The site on bacterial large ribosomal subunit protein uL18 poses a mixed chemical problem. Its strands expose hydrophobic side chains among polar ones, and its loops carry tyrosines and lysines. A binder, here a 93-residue helical minibinder, has to cover the greasy patches while finding partners for the polar groups it buries.

Target sequence: MIDVISHKNKQYTKRRLRSKKHLKSSAERPRLIVTKTNKYIYAQVIDDSNHTVICSISSVSKEMADKKLGKDIESAKVLGTAIAKKLKSKKIDKVVFDRNGYQYHGKIKALADSCREGGIQF

Starting binder sequence: HHHELSEEERRRLFRRLFREVERRLAEARRELREVRRRKAGKGGGYLARIRDMLQEQINEFRRKVRRGRLSIDELYNFINRLETIGEIIREAQ

Computed backbone of the complex, before any changes:
């Protein structure tokens, strides 16, 4: 096993990420968080182990532009289906669903239910 | 303890993330202004929705700064949202 300085630095960084048990668990079960604004909804899937966005969708995303989504229940359902599809394409079957902070609306549940119907477990 | 940052490490991380949020906000504003200029006002409703989305993040960040209630976790949340908004702006070009 031969380590040159540049190889060692790259392998060391990769090994540190892999050796953290929470990193593997977080990567296998990332956090699905929903953010509502006055006019728009975001759904983001976040790997908390490295603080990155794995995938996301919003009512304003280009792939949703011709659907003219807002912040109603039906828009939340469309976004839930879309984020599930993105998760499946990345081979992610399980998430931890993050609560909405301040607001208590059925939109969060509608998004979550549609995501589950798309085959995502949480 | 092993899973806790030292006080100095936490302060350095906070400052780095705070500056990162500021940089991303400024970059997104600049990029969106350029897209709107190139389109000469065309794409009106779509670009206005992106502007509103970005403006809401600016307002929320300023409010949290004013209240003195930013945490490292909240800074990561802003960075993540701005990453998504940045992608949307770049797709609108």
């Amino acid at each position: 096993m031969i380590d040159v300085i540049s190889h060692k630095n790259k392998q060391y960084t990769k090994r540190r990420l892999r050796s953290k048990k929470h990193l593997k668990s977080s990567a296998e079960r990332p956090r699905l968080i929903v953010t509502k604004t006055n006019k728009y909804i975001y759904a983001q899937v976040i790997d908390d182990s490295n603080h990155t966005v794995i995938c996301s969708i919003s009512s304003v995303s280009k792939e949703m532009a011709d659907k003219k989504l807002g912040k109603d229940i039906e828009s939340a359902k469309v976004l839930g289906t879309a984020i599930a599809k993105k998760l499946k394409s990345k081979k992610i079957d399980k998430v931890v669903f993050d609560r909405n902070g301040y607001q208590y609306h059925g939109k969060i549940k509608a998004l979550a239910d549609s995501c589950r119907e798309g085959g995502i477990q949480f | 303890h092993h899973h806790e940052l030292s006080e100095e490490e936490r302060r350095r991380l906070f400052r780095r993330l705070f500056r990162e949020v500021e940089r991303r906000l400024a970059e997104a504003r600049r990029e969106l202004r350029e897209v709107r200029r190139r389109k000469a006002g065309k794409g009106g409703g779509y670009l206005a929705r992106i502007r509103d989305m970005l403006q809401e993040q600016i307002n929320e960040f300023r409010r949290k700064v004013r209240r003195g209630r930013l945490s490292i976790d909240e800074l990561y949340n802003f960075i993540n949202r701005l990453e998504t908004i940045g992608e949307i702006i770049r797709e609108a070009q």

Every structure described here, and every gain, loss or neutral effect, is a computational estimate rather than a measurement. Each variant changes the binder and is compared with the working design, the best one so far.

## Variant 1: N77I

Problem: Binder N77, on helix 3, grazes target R31. In which direction does N77I push predicted binding?

Solution: Nowhere; it stays about level, and N77 remains. The isoleucine rests against target I33, but the binder shifts and loses packing against target Y40 and T35. Gains and losses may cancel.

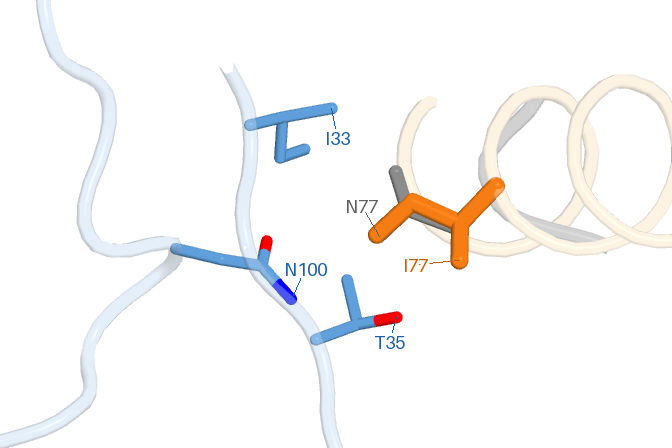
N77I near target I33, T35 and N100, with the old binder overlaid on the new pose, the old side chain gray, the new one orange and target residues blue. Dashes in these pictures mark polar contacts in a single prediction; some don't hold up in repeat predictions, and the text doesn't count them.

## Variant 2: I85R

Problem: Binder I85, on helix 3, lies against target Y42. Where does I85R stand relative to the working design in predicted binding?

Solution: Ahead, and it is carried forward. The arginine finds no steady partner, and binder T84 loses target S56. However, binder R49 now reaches target K68, and binder D52 hydrogen-bonds to target Y40, so the benefit may be indirect.

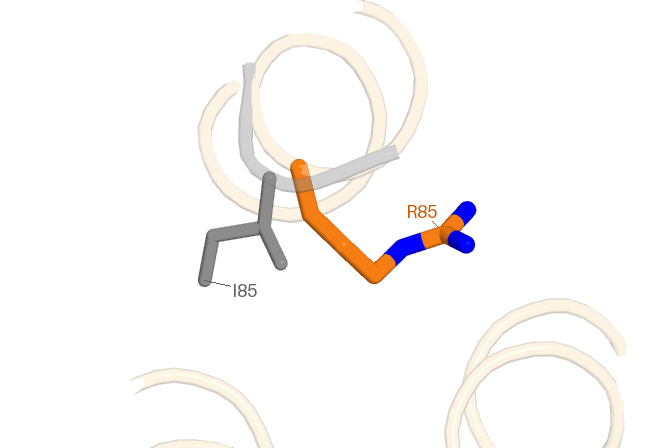
I85R, with the old binder overlaid on the new pose and no target residue near enough to draw.

## Variant 3: E74L

Problem: Binder E74, on helix 3, has no steady target contact. Would you expect E74L to give a stronger or weaker binder?

Solution: Far weaker, by prediction, so E74 stays. The binder can no longer be placed confidently. The negative charge may matter, but direct contacts do not explain the loss.

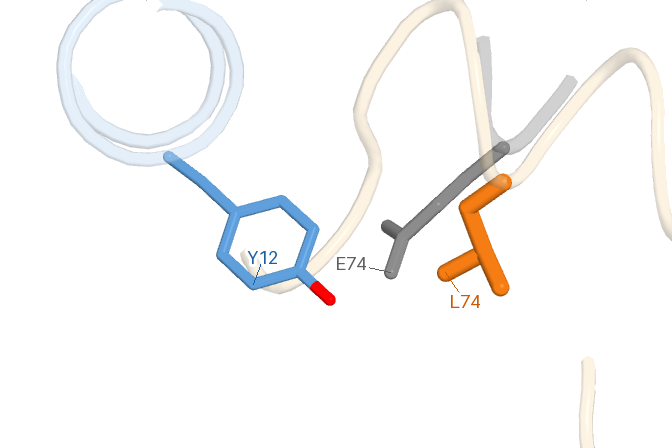
E74L beside target Y12.

## Variant 4: H3E and N77Q

Problem: Binder H3, in a loop, has no steady target partner, while binder N77 now hydrogen-bonds to target R31. True or false: H3E with N77Q strengthens predicted binding.

Solution: False; modelled binding gets much weaker, and both changes are dropped. No reliable pose emerges, and this variant cannot separate their effects.

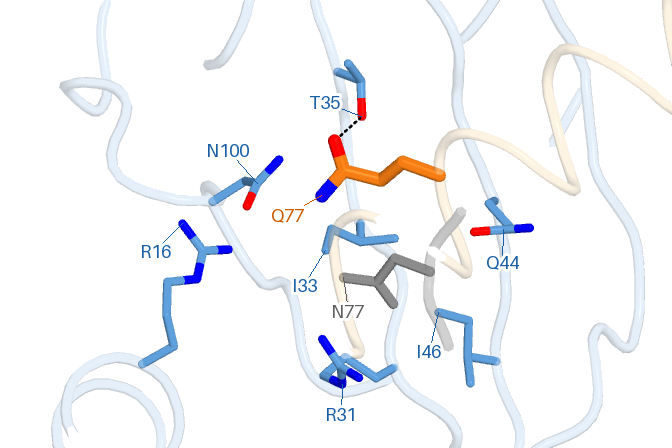
N77Q among target R16, R31, I33, T35, Q44, I46 and N100.

## Variant 5: D52E and R81Q

Problem: Binder D52, on helix 2, nestles against target K39 and Y40, forming a salt bridge and a hydrogen bond, respectively. Binder R81, on helix 3, skims target T35, T37 and Q44. Which way does predicted affinity move with D52E and R81Q?

Solution: Sharply downward, and neither is kept. The pose becomes uncertain. A longer acid could misalign the salt bridge, or losing arginine could be responsible.

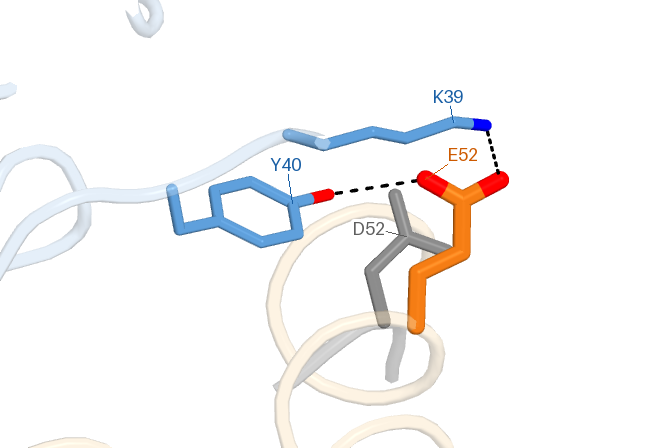
D52E beside target K39 and Y40.

## Variant 6: E56P

Problem: Binder E56, on helix 2, touches target T37 and hydrogen-bonds to it. Verdict on E56P?

Solution: Predicted to be highly detrimental, so E56 stays. No dependable pose results. Proline lacks both the carboxylate and a backbone amide hydrogen, so it probably breaks the bond and distorts the helix.

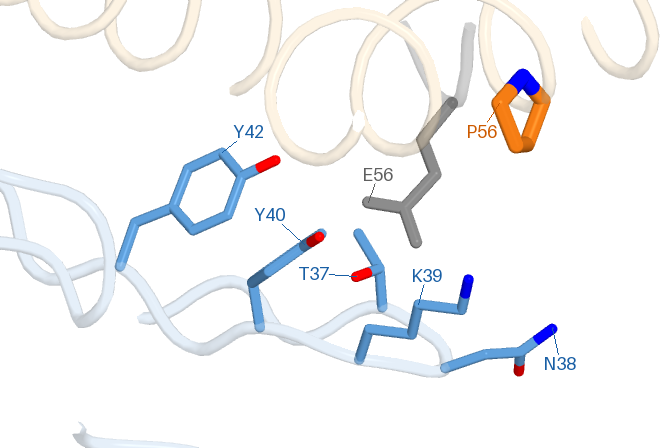
E56P near target T37, N38, K39, Y40 and Y42.

## Variant 7: E74K

Problem: Binder E74 still lacks a steady target partner. In which direction does the charge reversal E74K push predicted binding?

Solution: Steeply downward, and it is discarded. Lysine finds no partner either, and the shifted binder loses packing against target Y40, T37 and V53. With leucine also unfavorable, the missing acid is a plausible common cause.

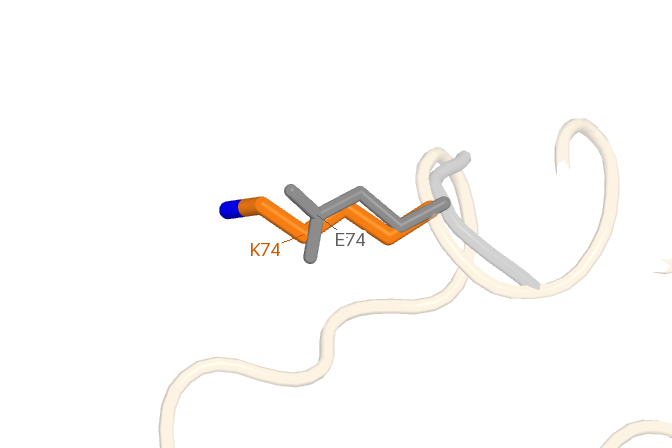
E74K, with the old binder overlaid on the new pose and no target residue within drawing range.

## Variant 8: E83Q

Problem: Binder E83, on helix 3, makes no lasting target contact. Where does E83Q place in predicted binding against the working design?

Solution: Ahead, so it joins I85R. The glutamine brushes target V53, and binder F18 gains contact with target I2. A neutral amide may sit more comfortably than a charge beside hydrophobic valine.

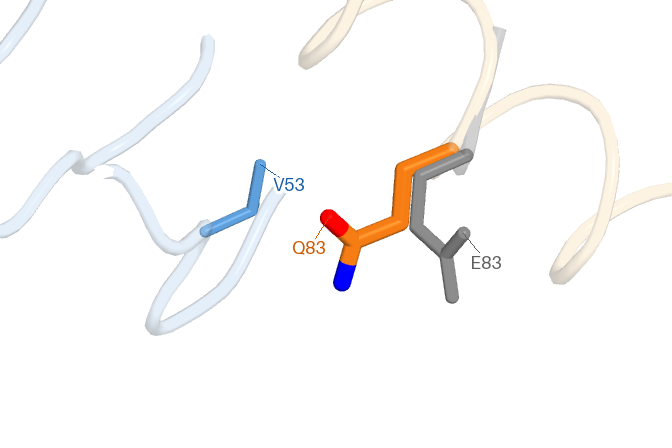
E83Q beside target V53.

## Variant 9: M53L

Problem: Binder M53, on helix 2, presses against target Y42 and V60. With M53L, would you predict a stronger or weaker binder?

Solution: Much weaker in the model, so M53 stays. The binder's placement becomes unreliable. Leucine is also hydrophobic, but its shorter, branched side chain probably cannot fit where flexible methionine does.

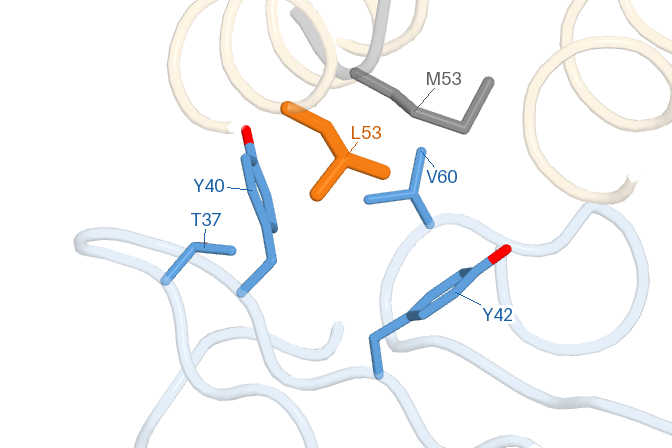
M53L among target T37, Y40, Y42 and V60.

## Variant 10: R11M

Problem: Binder R11, on helix 1, only just reaches target D3 and S6. True or false: R11M strengthens predicted binding.

Solution: False; computed binding is essentially unchanged, and R11 remains. Methionine lies against target S6, H7 and K10, and the binder gains hydrogen bonds to target N9 and T13. Extra contacts with this N-terminal stretch apparently add little.

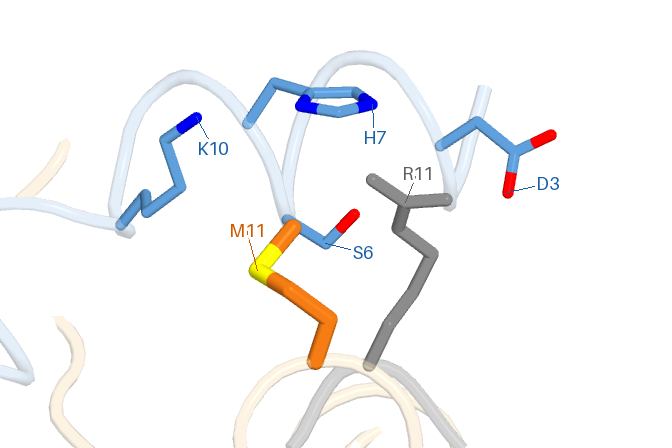
R11M near target D3, S6, H7 and K10.

## Variant 11: E87H

Problem: Binder E87, on helix 3, lightly touches target S56. Which way does predicted affinity move with E87H?

Solution: Far downward, so E87 is retained. No trustworthy pose is found. Glutamate may suit the serine hydroxyl better than histidine does, but so faint a contact hardly explains so large a loss.

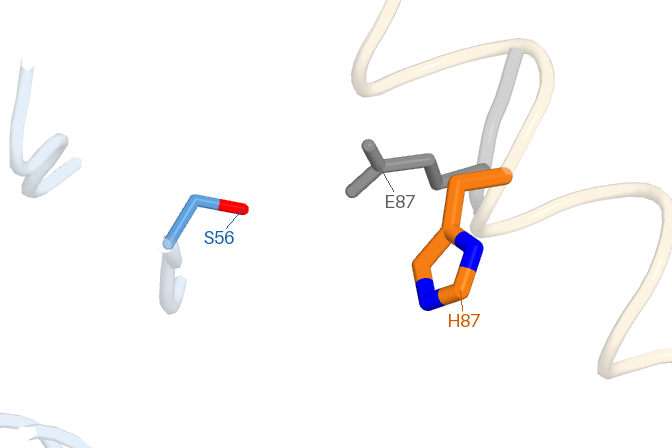
E87H beside target S56.

## Variant 12: F18M

Problem: Binder F18, on helix 1, rests on target I2. Verdict on F18M?

Solution: Neutral in the prediction, and F18 stays. Methionine makes no steady contact, the pose shifts, and helix 1 loses contacts with target D3, N9 and K10. Binder Y46 gains a hydrogen bond to the backbone of target V60. Either that compensates, or the helix 1 contacts matter little.

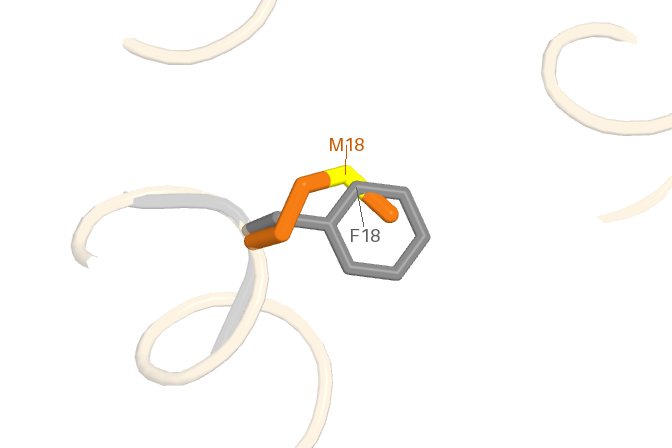
F18M, with the old binder overlaid on the new pose and no target residue close enough to show.

## Variant 13: H3E and N80P

Problem: Binder H3 has no steady target contact. Binder N80, on helix 3, sits against target I46 and V53, and its backbone hydrogen-bonds to target Q44. In which direction do H3E and N80P push predicted binding?

Solution: Strongly downward, and both are dropped. The complex cannot be modelled confidently. Proline plausibly disrupts the helix where it meets the target, though H3E may contribute.

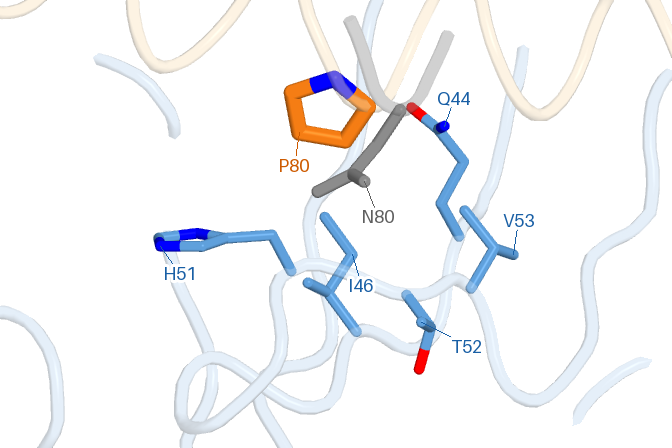
N80P near target Q44, I46, H51, T52 and V53.

## Variant 14: F14N and N80Y

Problem: Binder F14, on helix 1, leans on target I5 and N9, while binder N80 engages target Q44, I46 and V53. Where does F14N with N80Y stand against the working design in predicted binding?

Solution: Ahead, and both are carried forward. The tyrosine preserves the contacts at position 80 and adds packing and a hydrogen bond with target H51. Binder N14 has no steady partner. As the pose shifts, helix 1 sheds contacts and helix 2 gains hydrogen bonds to target Y40 and N38. The aromatic ring may cover the strands better, but neither change is tested alone.

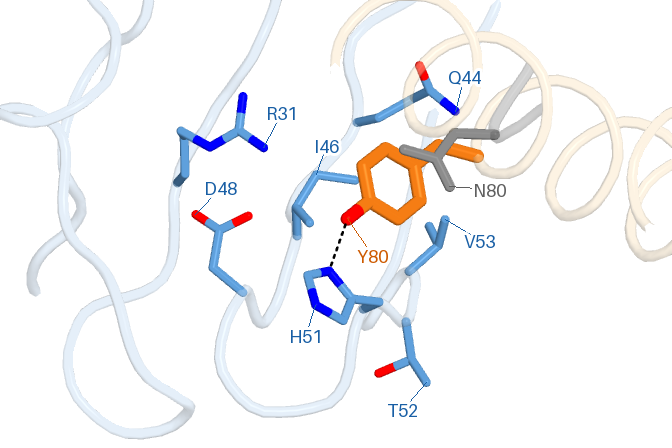
N80Y among target R31, Q44, I46, D48, H51, T52 and V53.

## Variant 15: R81K

Problem: Binder R81 now lies against target T35 and Y42. Would you expect R81K to make a stronger or weaker binder?

Solution: Far weaker, as computed, so R81 stays. Lysine touches the same residues, but the binder moves and helix 2 loses its newly gained hydrogen bonds to target Y40 and N38. Since charge is conserved, arginine's reach or shape probably matters.

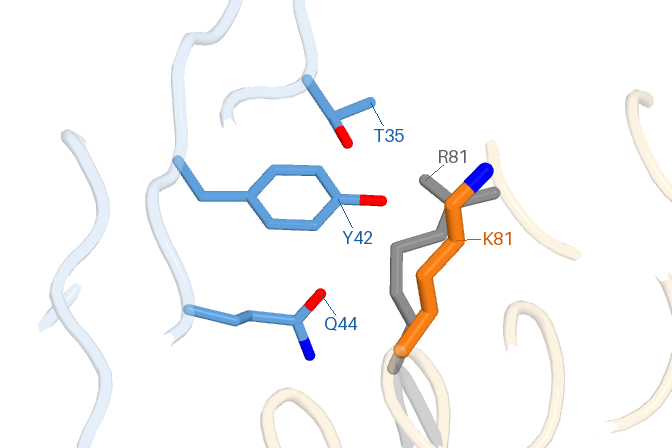
R81K near target T35, Y42 and Q44, with the old binder overlaid on the new pose.

## Variant 16: N77Q

Problem: Binder N77 now grazes target I33. True or false: N77Q alone strengthens predicted binding.

Solution: False; modelled binding is about the same, and N77 remains. Glutamine hydrogen-bonds to target N100 without evident benefit. This casts suspicion on H3E in variant 4, although the working design has changed since then.

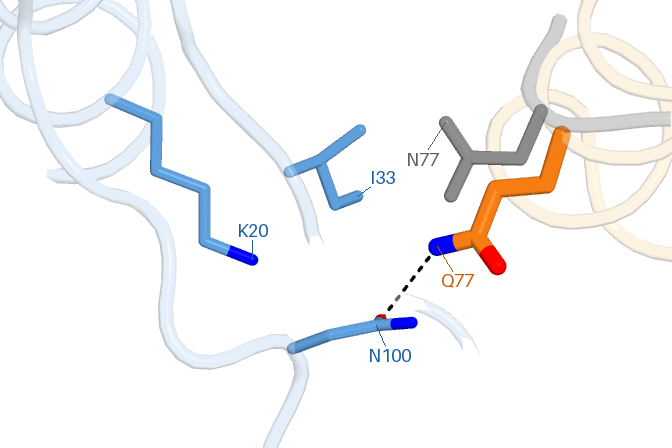
N77Q near target K20, I33 and N100.

## Variant 17: E74I

Problem: Binder E74 now brushes target Y12. Which way does predicted affinity move with E74I?

Solution: Far downward, and E74 is kept. Isoleucine has no steady partner, the pose shifts, and the backbone of binder R49 loses its hydrogen bond to target Y40. Every replacement tried here removes a negative charge, suggesting a longer-range attraction to basic target residues or a role within the binder.

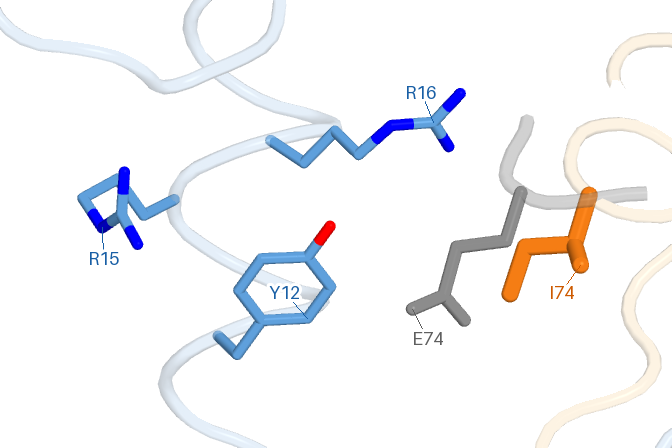
E74I near target Y12, R15 and R16.

## The resulting design

The best design is variant 14, carrying F14N, N80Y, E83Q and I85R. It is predicted to bind far better than the start, with a confidently modelled interface.

Final binder sequence: HHHELSEEERRRLNRRLFREVERRLAEARRELREVRRRKAGKGGGYLARIRDMLQEQINEFRRKVRRGRLSIDELYNFIYRLQTRGEIIREAQ

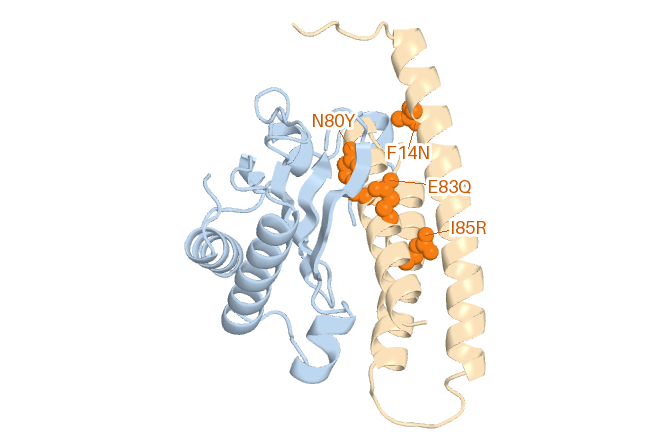
The whole final complex, with the target pale blue, the binder pale orange and side chains that differ from the start as orange spheres.

## What this target wants

The predictions favor an interface carried by binder helices 2 and 3. On helix 2, they favor a short acid at 52 for target K39, flexible methionine at 53 against target Y40 and V60, and glutamate at 56 to hydrogen-bond with the target's T37 to K39 loop. Binder Y46 and R49 add packing and bonds to the target backbone, though neither is varied.

On helix 3, the favored design has tyrosine at 80 over target I46, H51 and V53, arginine at 81 against target T35 and Y42, and a neutral amide at 83 beside target V53. Glutamate at 87 bonds to target S56, while glutamate at 74 and arginine at 85 are preferred despite little direct contact. Binder Y76, T84, I88 and E91, all unvaried, complete this face.

The predictions argue against removing the acid at 74 or 87, putting proline in the contact helices, or assuming that M53L and R81K are safe because they look conservative. They give little reward for added contacts at binder positions 11 and 77.